# Side-chain swaps in a nanobody directed at a Bacillales nucleotidyltransferase domain

Target, a nucleotidyltransferase domain-containing protein from Bacillales: MQLDEKIKNQIIKIAQNYEGVEKVILFGSRARGDALERSDIDLAIEAEKIVESDWLDLYFQLQEELDTLLSIDVVWLTEASDELKTNIKREGCVLYDNAKTETKHEQS

Starting nanobody: EVQLVESGGGLVQAGESLRLSCAASGSTFETNVKGWYRQPPGKQREGVAAITRRDQGLYAESVKGRFAISKANAKNTVYLQMNSLRPEDTAVYYCKVKIRGILYWGQGTQVTVSS

A model of the two together, with the target as the first chain:
Amino acid sequence: MQLDEKIKNQIIKIAQNYEGVEKVILFGSRARGDALERSDIDLAIEAEKIVESDWLDLYFQLQEELDTLLSIDVVWLTEASDELKTNIKREGCVLYDNAKTETKHEQS
Amino acid sequence: EVQLVESGGGLVQAGESLRLSCAASGSTFETNVKGWYRQPPGKQREGVAAITRRDQGLYAESVKGRFAISKANAKNTVYLQMNSLRPEDTAVYYCKVKIRGILYWGQGTQVTVSS
Repeated sequence: MQLDEKIKNQIIKIAQNYEGVEKVILFGSRARGDALERSDIDLAIEAEKIVESDWLDLYFQLQEELDTLLSIDVVWLTEASDELKTNIKREGCVLYDNAKTETKHEQS
Repeated sequence: EVQLVESGGGLVQAGESLRLSCAASGSTFETNVKGWYRQPPGKQREGVAAITRRDQGLYAESVKGRFAISKANAKNTVYLQMNSLRPEDTAVYYCKVKIRGILYWGQGTQVTVSS
């Protein structure tokens, strides 16, 4: 995984504010390890229960609040093609998992 | 130097439509964030719509079903079609793009909807 730890922590901080977000998954070249310095940051959001207005807020926050000059591609995993879903599940790096950020006794 | 030019605002009656345009000049780079914000009188700026790199339109709940975002790639232009306008849609509308990590805002265009 080729992602600055500061940027990863910023993504987690944003995502944890949205209860409807289940996972944030890095995919593409940065997840595979073949990224160039200027390669995009490709994020897949698993958020089956999120309302679209919360998705808009989340989308803007991810685009605006990361301390980076890199382009950020954000994909709603539910609406991704079956091929893209398969590739993300195979090659993706989970950056945030709502189930793992809860205490061990507060998991749903 | 990237400049954003917004147009299409004005005064309309409730139920009427407007189409906002935002053209990026002086840039050959792909824009990553294409969206519209608005600032209603006496309120903070709020997000209205965005169009993703995969051409998916995203909308605030208050405008969903009435507004449609689109883009014309050849013209570096993003549009906001605003149908069934209501007095609460009155605001200054701003386009926003992100190019190579830098956010650019339009100057704002006033939309006023009278009852």

The site centered on a target helix bearing W55, Y59, F60, Q63 and E64, flanked by loop residues D40 and S71 and strand residues D73 and V75. All structures and binding outcomes here were computed, and none was measured in an assay. Numbering is sequential along each chain, rather than by an antibody scheme, and swaps always refer to the binder.

## 1. V33D + G57D

Swapping in V33D + G57D was predicted to weaken binding. In CDR1, V33 had rested against target F60 and Q63, while G57 in CDR2 had grazed target E52. The variant could not be placed reliably, but carboxylates beside an aromatic ring and another acid were plausibly unfavorable.

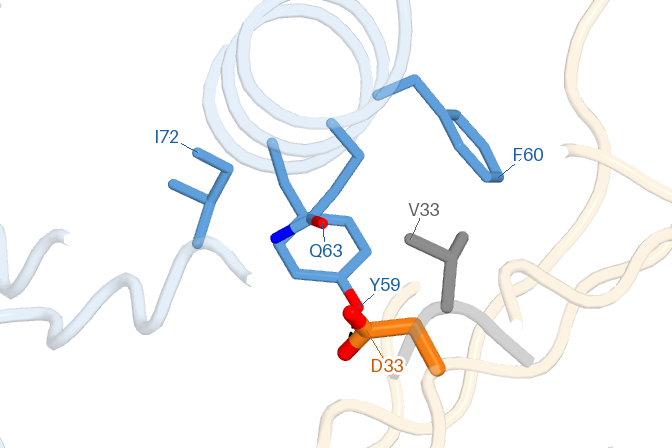
V33D near target Y59, F60 and Q63, with the old side chain gray, the new one orange and target residues blue. Here and below, any dashes link polar atoms that lie close in one sampled model; the text counts only contacts that most of the models share.

## 2. R53K + K98H

Introduced into the starting binder, R53K + K98H was a predicted setback. K53 kept the salt bridge to target D40 and also met D73. In CDR3, H98 retained the hydrogen bond to the target Q63 backbone and leaned on that residue. Binder V33 lost touch with target F60, but otherwise the contacts did little to explain the decline.

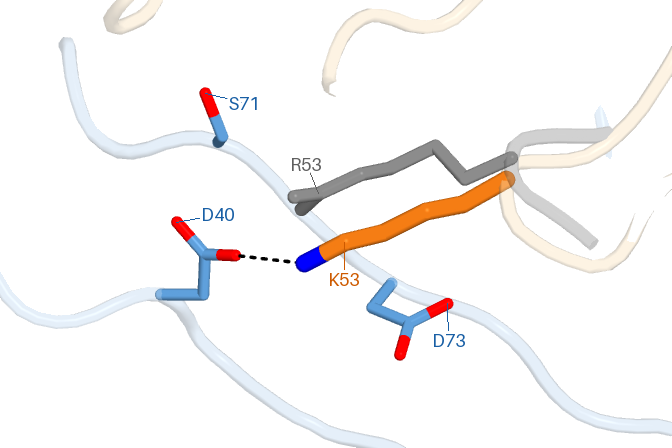
R53K beside target D40, S71 and D73.

## 3. G35L + K98S

As a result of G35L + K98S, predicted affinity fell sharply. No dependable pose emerged. Leucine may have crowded target F60, which G35 had only brushed, and serine may have been too short to reach the target Q63 backbone as K98 had.

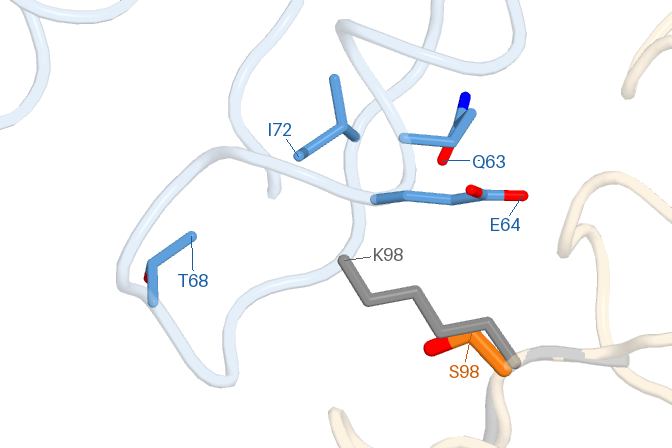
K98S near target Q63 and E64, with the variant laid onto the earlier design's pose.

## 4. N32H + R54L

Against the running best, N32H + R54L was predicted to give a poorer binder. H32 lost asparagine's hydrogen bond to target S71. L54 gave up arginine's salt bridge to target D73 and scarcely reached V75. Binder R53 picked up D73 and V33 met target Y59, apparently without compensating.

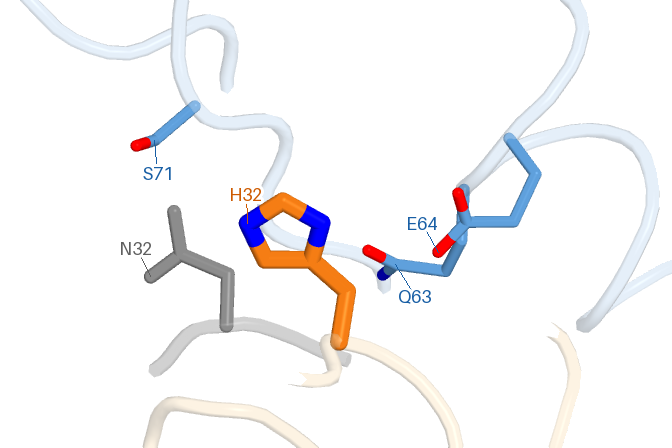
N32H with target Q63, E64 and S71.

## 5. T52I + R54K

T52I + R54K made for a much worse binder in the model, with no trustworthy pose. Binder T52 had lain against target Y59, where isoleucine would add bulk and remove a hydroxyl. Lysine kept the charge of R54 but lacked its flat guanidinium group. Either swap could have been responsible.

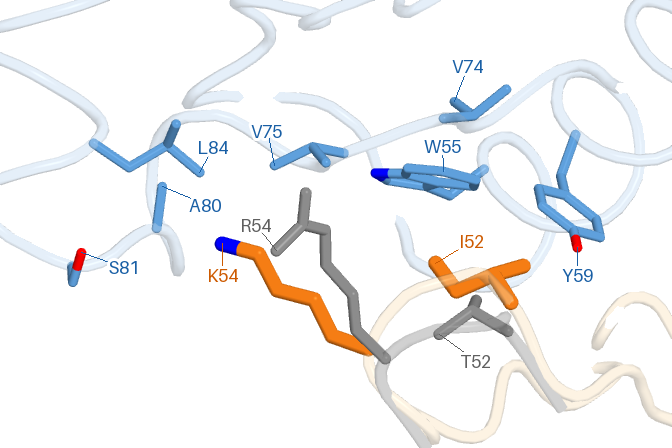
T52I + R54K near target W55, Y59 and V75, with the variant laid onto the earlier design's pose.

## 6. T52V + L58Y

Swapping in T52V + L58Y was expected to weaken binding greatly, and the pose was again uncertain. Valine matches threonine's shape but cannot hydrogen-bond through its side chain. Tyrosine may have been too large for the place binder L58 had occupied against target W55 and Y59.

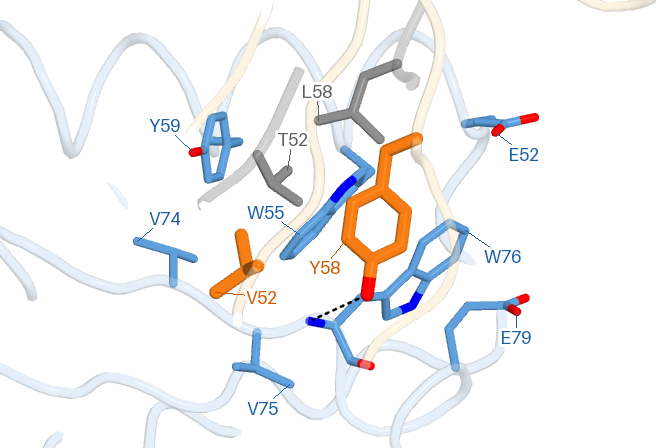
T52V + L58Y near target E52, W55 and Y59.

## 7. R54Y + R100E

R54Y + R100E was a roughly neutral change for predicted binding. Y54 traded the target D73 salt bridge for hydrophobic contact with F27, V75 and L84, while binder R53 took up D73 and Q56 met target W76. These gains may have offset the loss of binder N32's contact with target S71 and V33's with F60. Position 100 remained marginal, near target L69, and neither swap was kept.

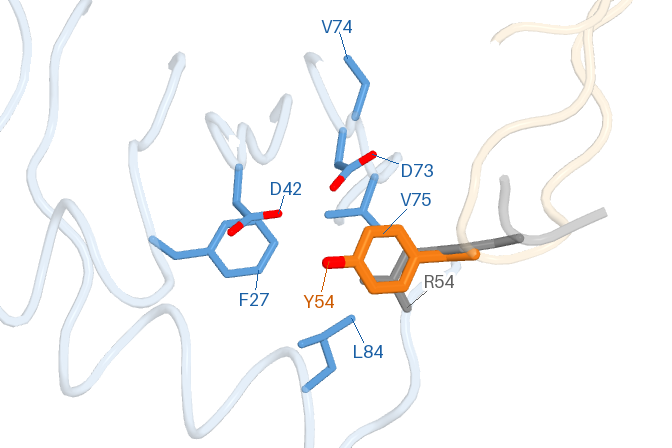
R54Y among target F27, D73, V75 and L84.

## 8. R54D + L58V

With R54D + L58V, computed affinity dropped steeply and no pose was convincing. Aspartate put a negative charge where arginine had paired with target D73, probably causing repulsion. Valine may also have fallen short of target W55 and Y59.

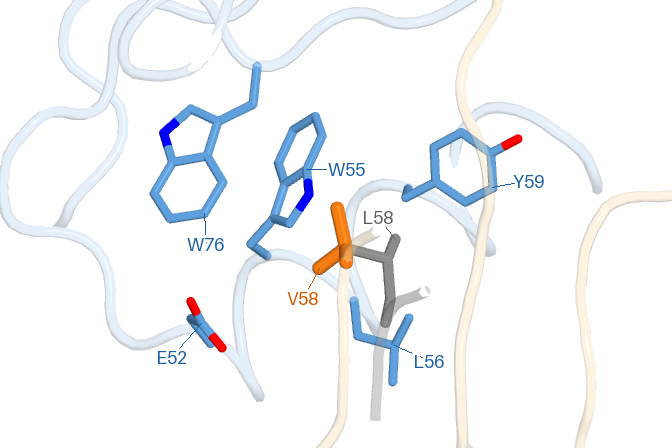
L58V near target W55, L56 and Y59.

## 9. N32D + L58I

Against the running best, N32D + L58I was predicted to give a far better binder. D32 preserved the hydrogen bond to target S71, possibly strengthened by its charge. I58 kept contact with target W55 and Y59 and added L56, suggesting a closer fit to the helix. Their separate contributions were unresolved, and both were carried forward.

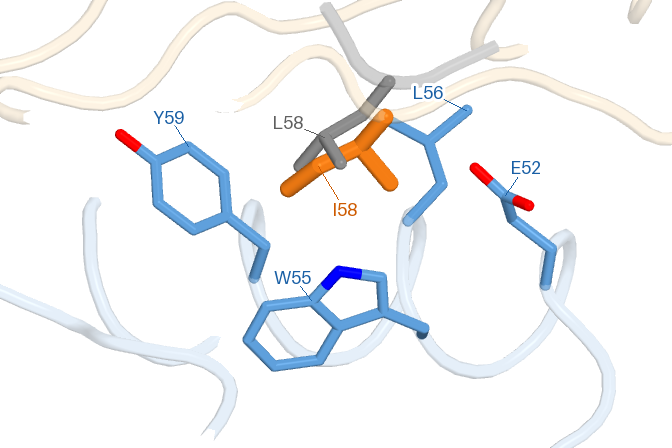
L58I against target W55, L56 and Y59.

## 10. I58M + R100N

I58M + R100N made for a worse binder in the prediction. M58 touched the same target residues as isoleucine, and N100 stayed peripheral. New hydrogen bonds even linked the binder D32 backbone to target Y59, and binder Q56 to the target W76 backbone. The contacts did not explain the result, although methionine's flexibility may have carried a cost.

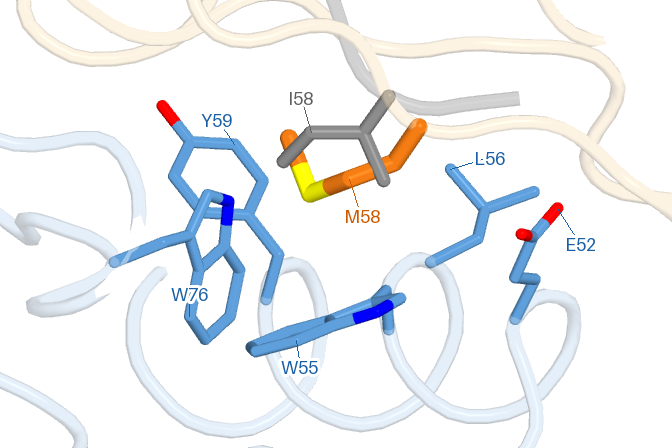
I58M against target W55, L56 and Y59.

## 11. D32E + T52Y

Swapping in D32E + T52Y left a far weaker predicted binder that could not be positioned with confidence. The longer glutamate may have overshot target S71, and a tyrosine ring may have found no room against target Y59.

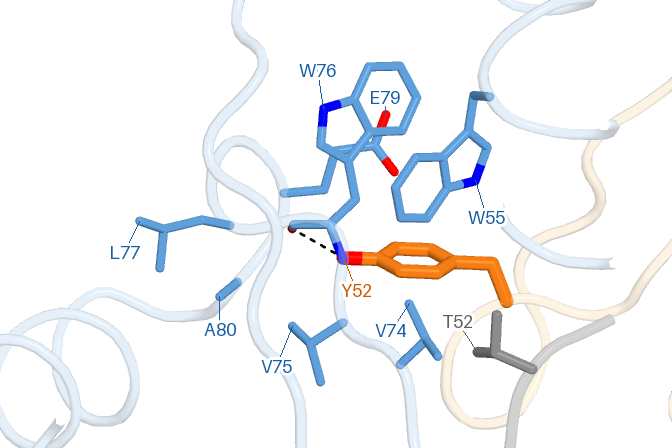
T52Y near target W55, V74, V75 and W76.

## 12. T52A + L103F

T52A + L103F was a large setback for modelled binding. A52 still touched target Y59, and F103 extended leucine's contact with target E64 to Q63. However, the backbone hydrogen bond from binder Y59 to target E52 disappeared, perhaps reflecting a shift across the helix. Threonine's shape and hydroxyl may both have mattered at position 52.

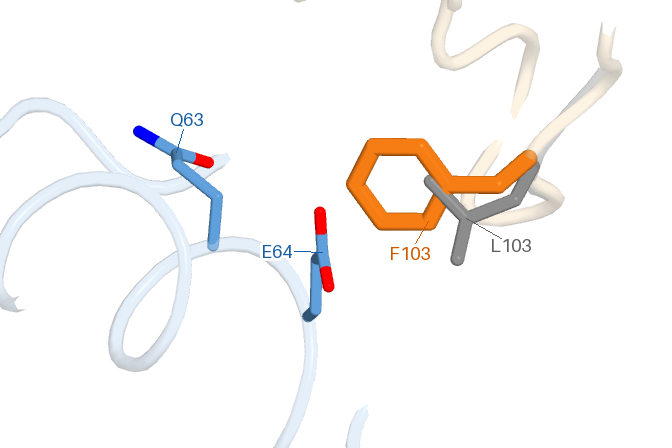
L103F beside target Q63 and E64.

## 13. K34L + K96N

As a result of K34L + K96N, predicted affinity increased. K34 had made no consistent contact, whereas L34 settled against target Q63. N96 replaced lysine's salt bridge to target E64 with a hydrogen bond. Removing neighboring charges may have made this patch easier to bury, and the variant became the running best.

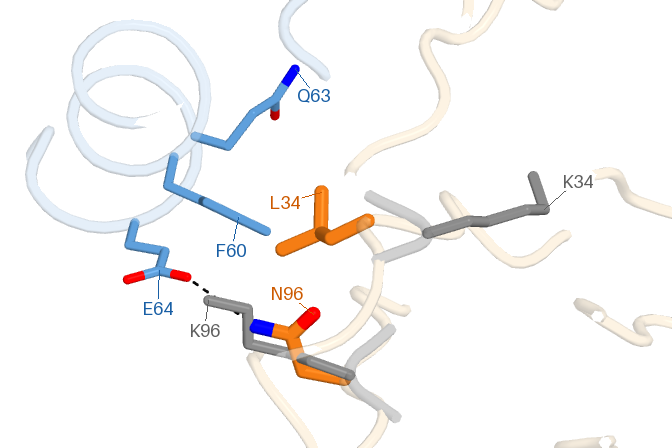
K34L + K96N facing target F60, Q63 and E64.

## 14. I58L + R100G

Against the running best, I58L + R100G was predicted to give a poorer binder. Restoring leucine removed the contact with target L56, consistent with a preference for isoleucine's shape. G100, like arginine, only skimmed target L69, but could have loosened CDR3.

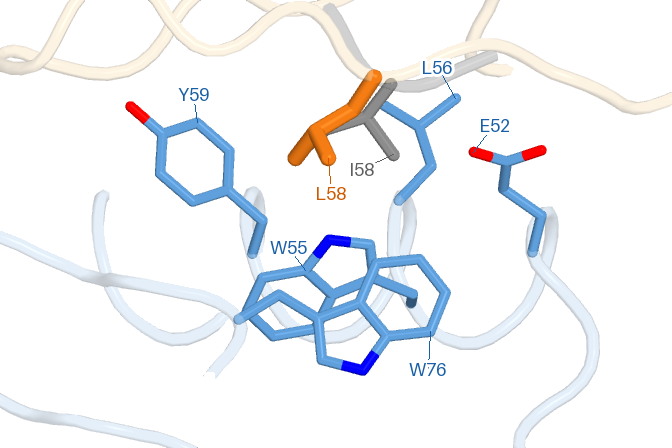
I58L beside target W55, L56 and Y59.

## 15. F29S + Q56V

F29S + Q56V made for a better binder in the model, and both swaps were retained. Neither F29 nor S29 engaged the target steadily. Binder Q56, initially hydrogen-bonded to target E79, by now only grazed it, as did V56. The contacts left the gain unexplained.

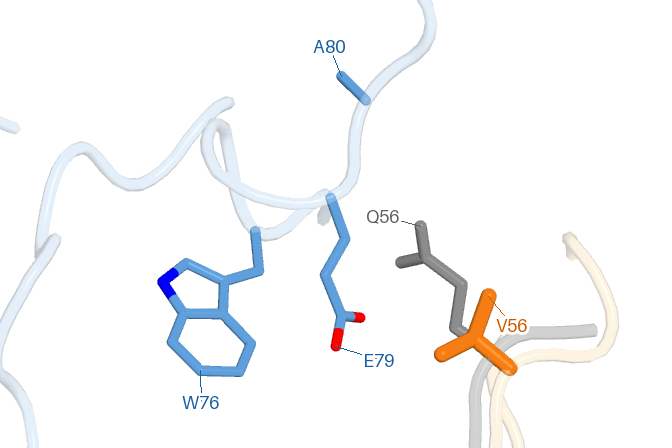
Q56V near target W76, E79 and A80.

## 16. L34F + R53N

Swapping in L34F + R53N was expected to weaken binding severely. F34 failed to keep leucine's contact with target Q63. The short, neutral N53 lost the salt bridge to target D40 and merely brushed I72. Binder Y37 also stopped resting against target E64, so the damage probably spanned both helix and loop.

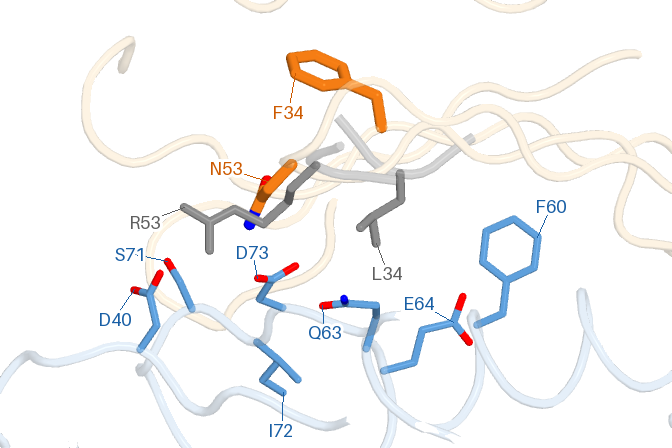
L34F + R53N with target D40, F60, Q63 and I72.

## 17. G101L + L103H

G101L + L103H was a major setback for predicted binding. L101 made fuller contact with target L69 than glycine had, and H103 added a hydrogen bond to the target Q63 backbone. Meanwhile, target E64 lost its hydrogen bond to binder N96 and its packing with binder Y37. The new CDR3 contacts seemed to come at the expense of more valuable ones.

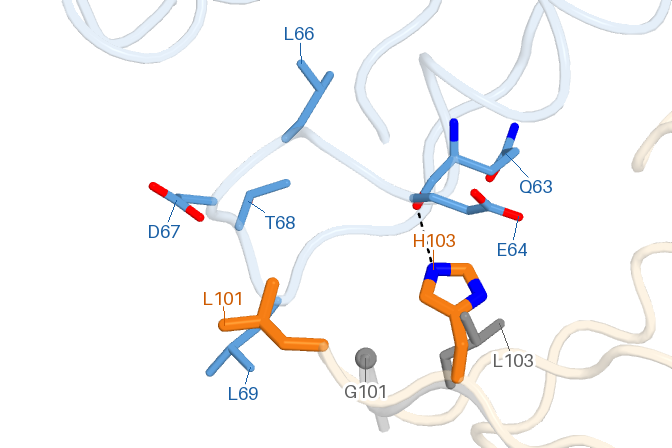
G101L + L103H near target Q63, E64 and L69, with the old binder laid onto the new pose.

## The final design and what the predictions favored

The best design carried F29S + N32D + K34L + Q56V + L58I + K96N. It had a confidently modelled interface and was predicted to bind far better than the start.

Final sequence: EVQLVESGGGLVQAGESLRLSCAASGSTSETDVLGWYRQPPGKQREGVAAITRRDVGIYAESVKGRFAISKANAKNTVYLQMNSLRPEDTAVYYCNVKIRGILYWGQGTQVTVSS

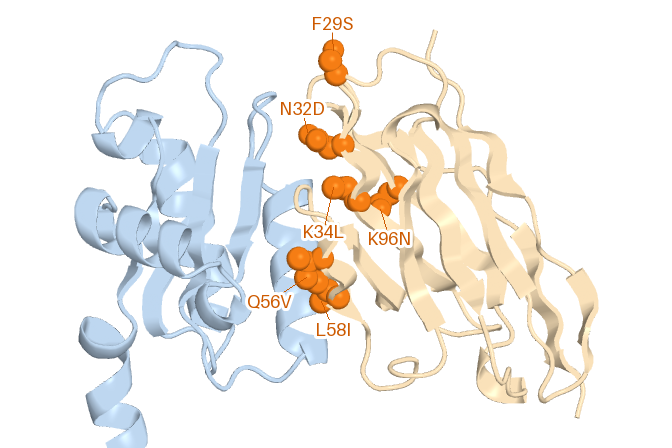
The final complex, with the target pale blue, the binder pale orange and side chains that differ from the start as orange spheres.

Because swaps came in pairs, preferences at single positions remain inferences. The predictions favored compact side chains against the target helix: binder I58 on W55, L56 and Y59, binder A50 and T52 on Y59, and binder L34 on Q63. Target E64 was well served by hydrogen bonds from binder N96 and Y37, with Y37 also covering F60 and binder L103 alongside.

Around this core, they favored a short hydrogen-bond acceptor, binder D32, at target S71, and long basic side chains: binder R53 at D40, R54 at D73, K64 at E52 and K98 at the Q63 backbone. Tyrosine appeared tolerable at binder position 54. Changes to avoid, on these predictions, were replacing binder T52, placing acids at 33, 54 or 57, putting rings at 34, 58 or 103, and enlarging G35 or G101.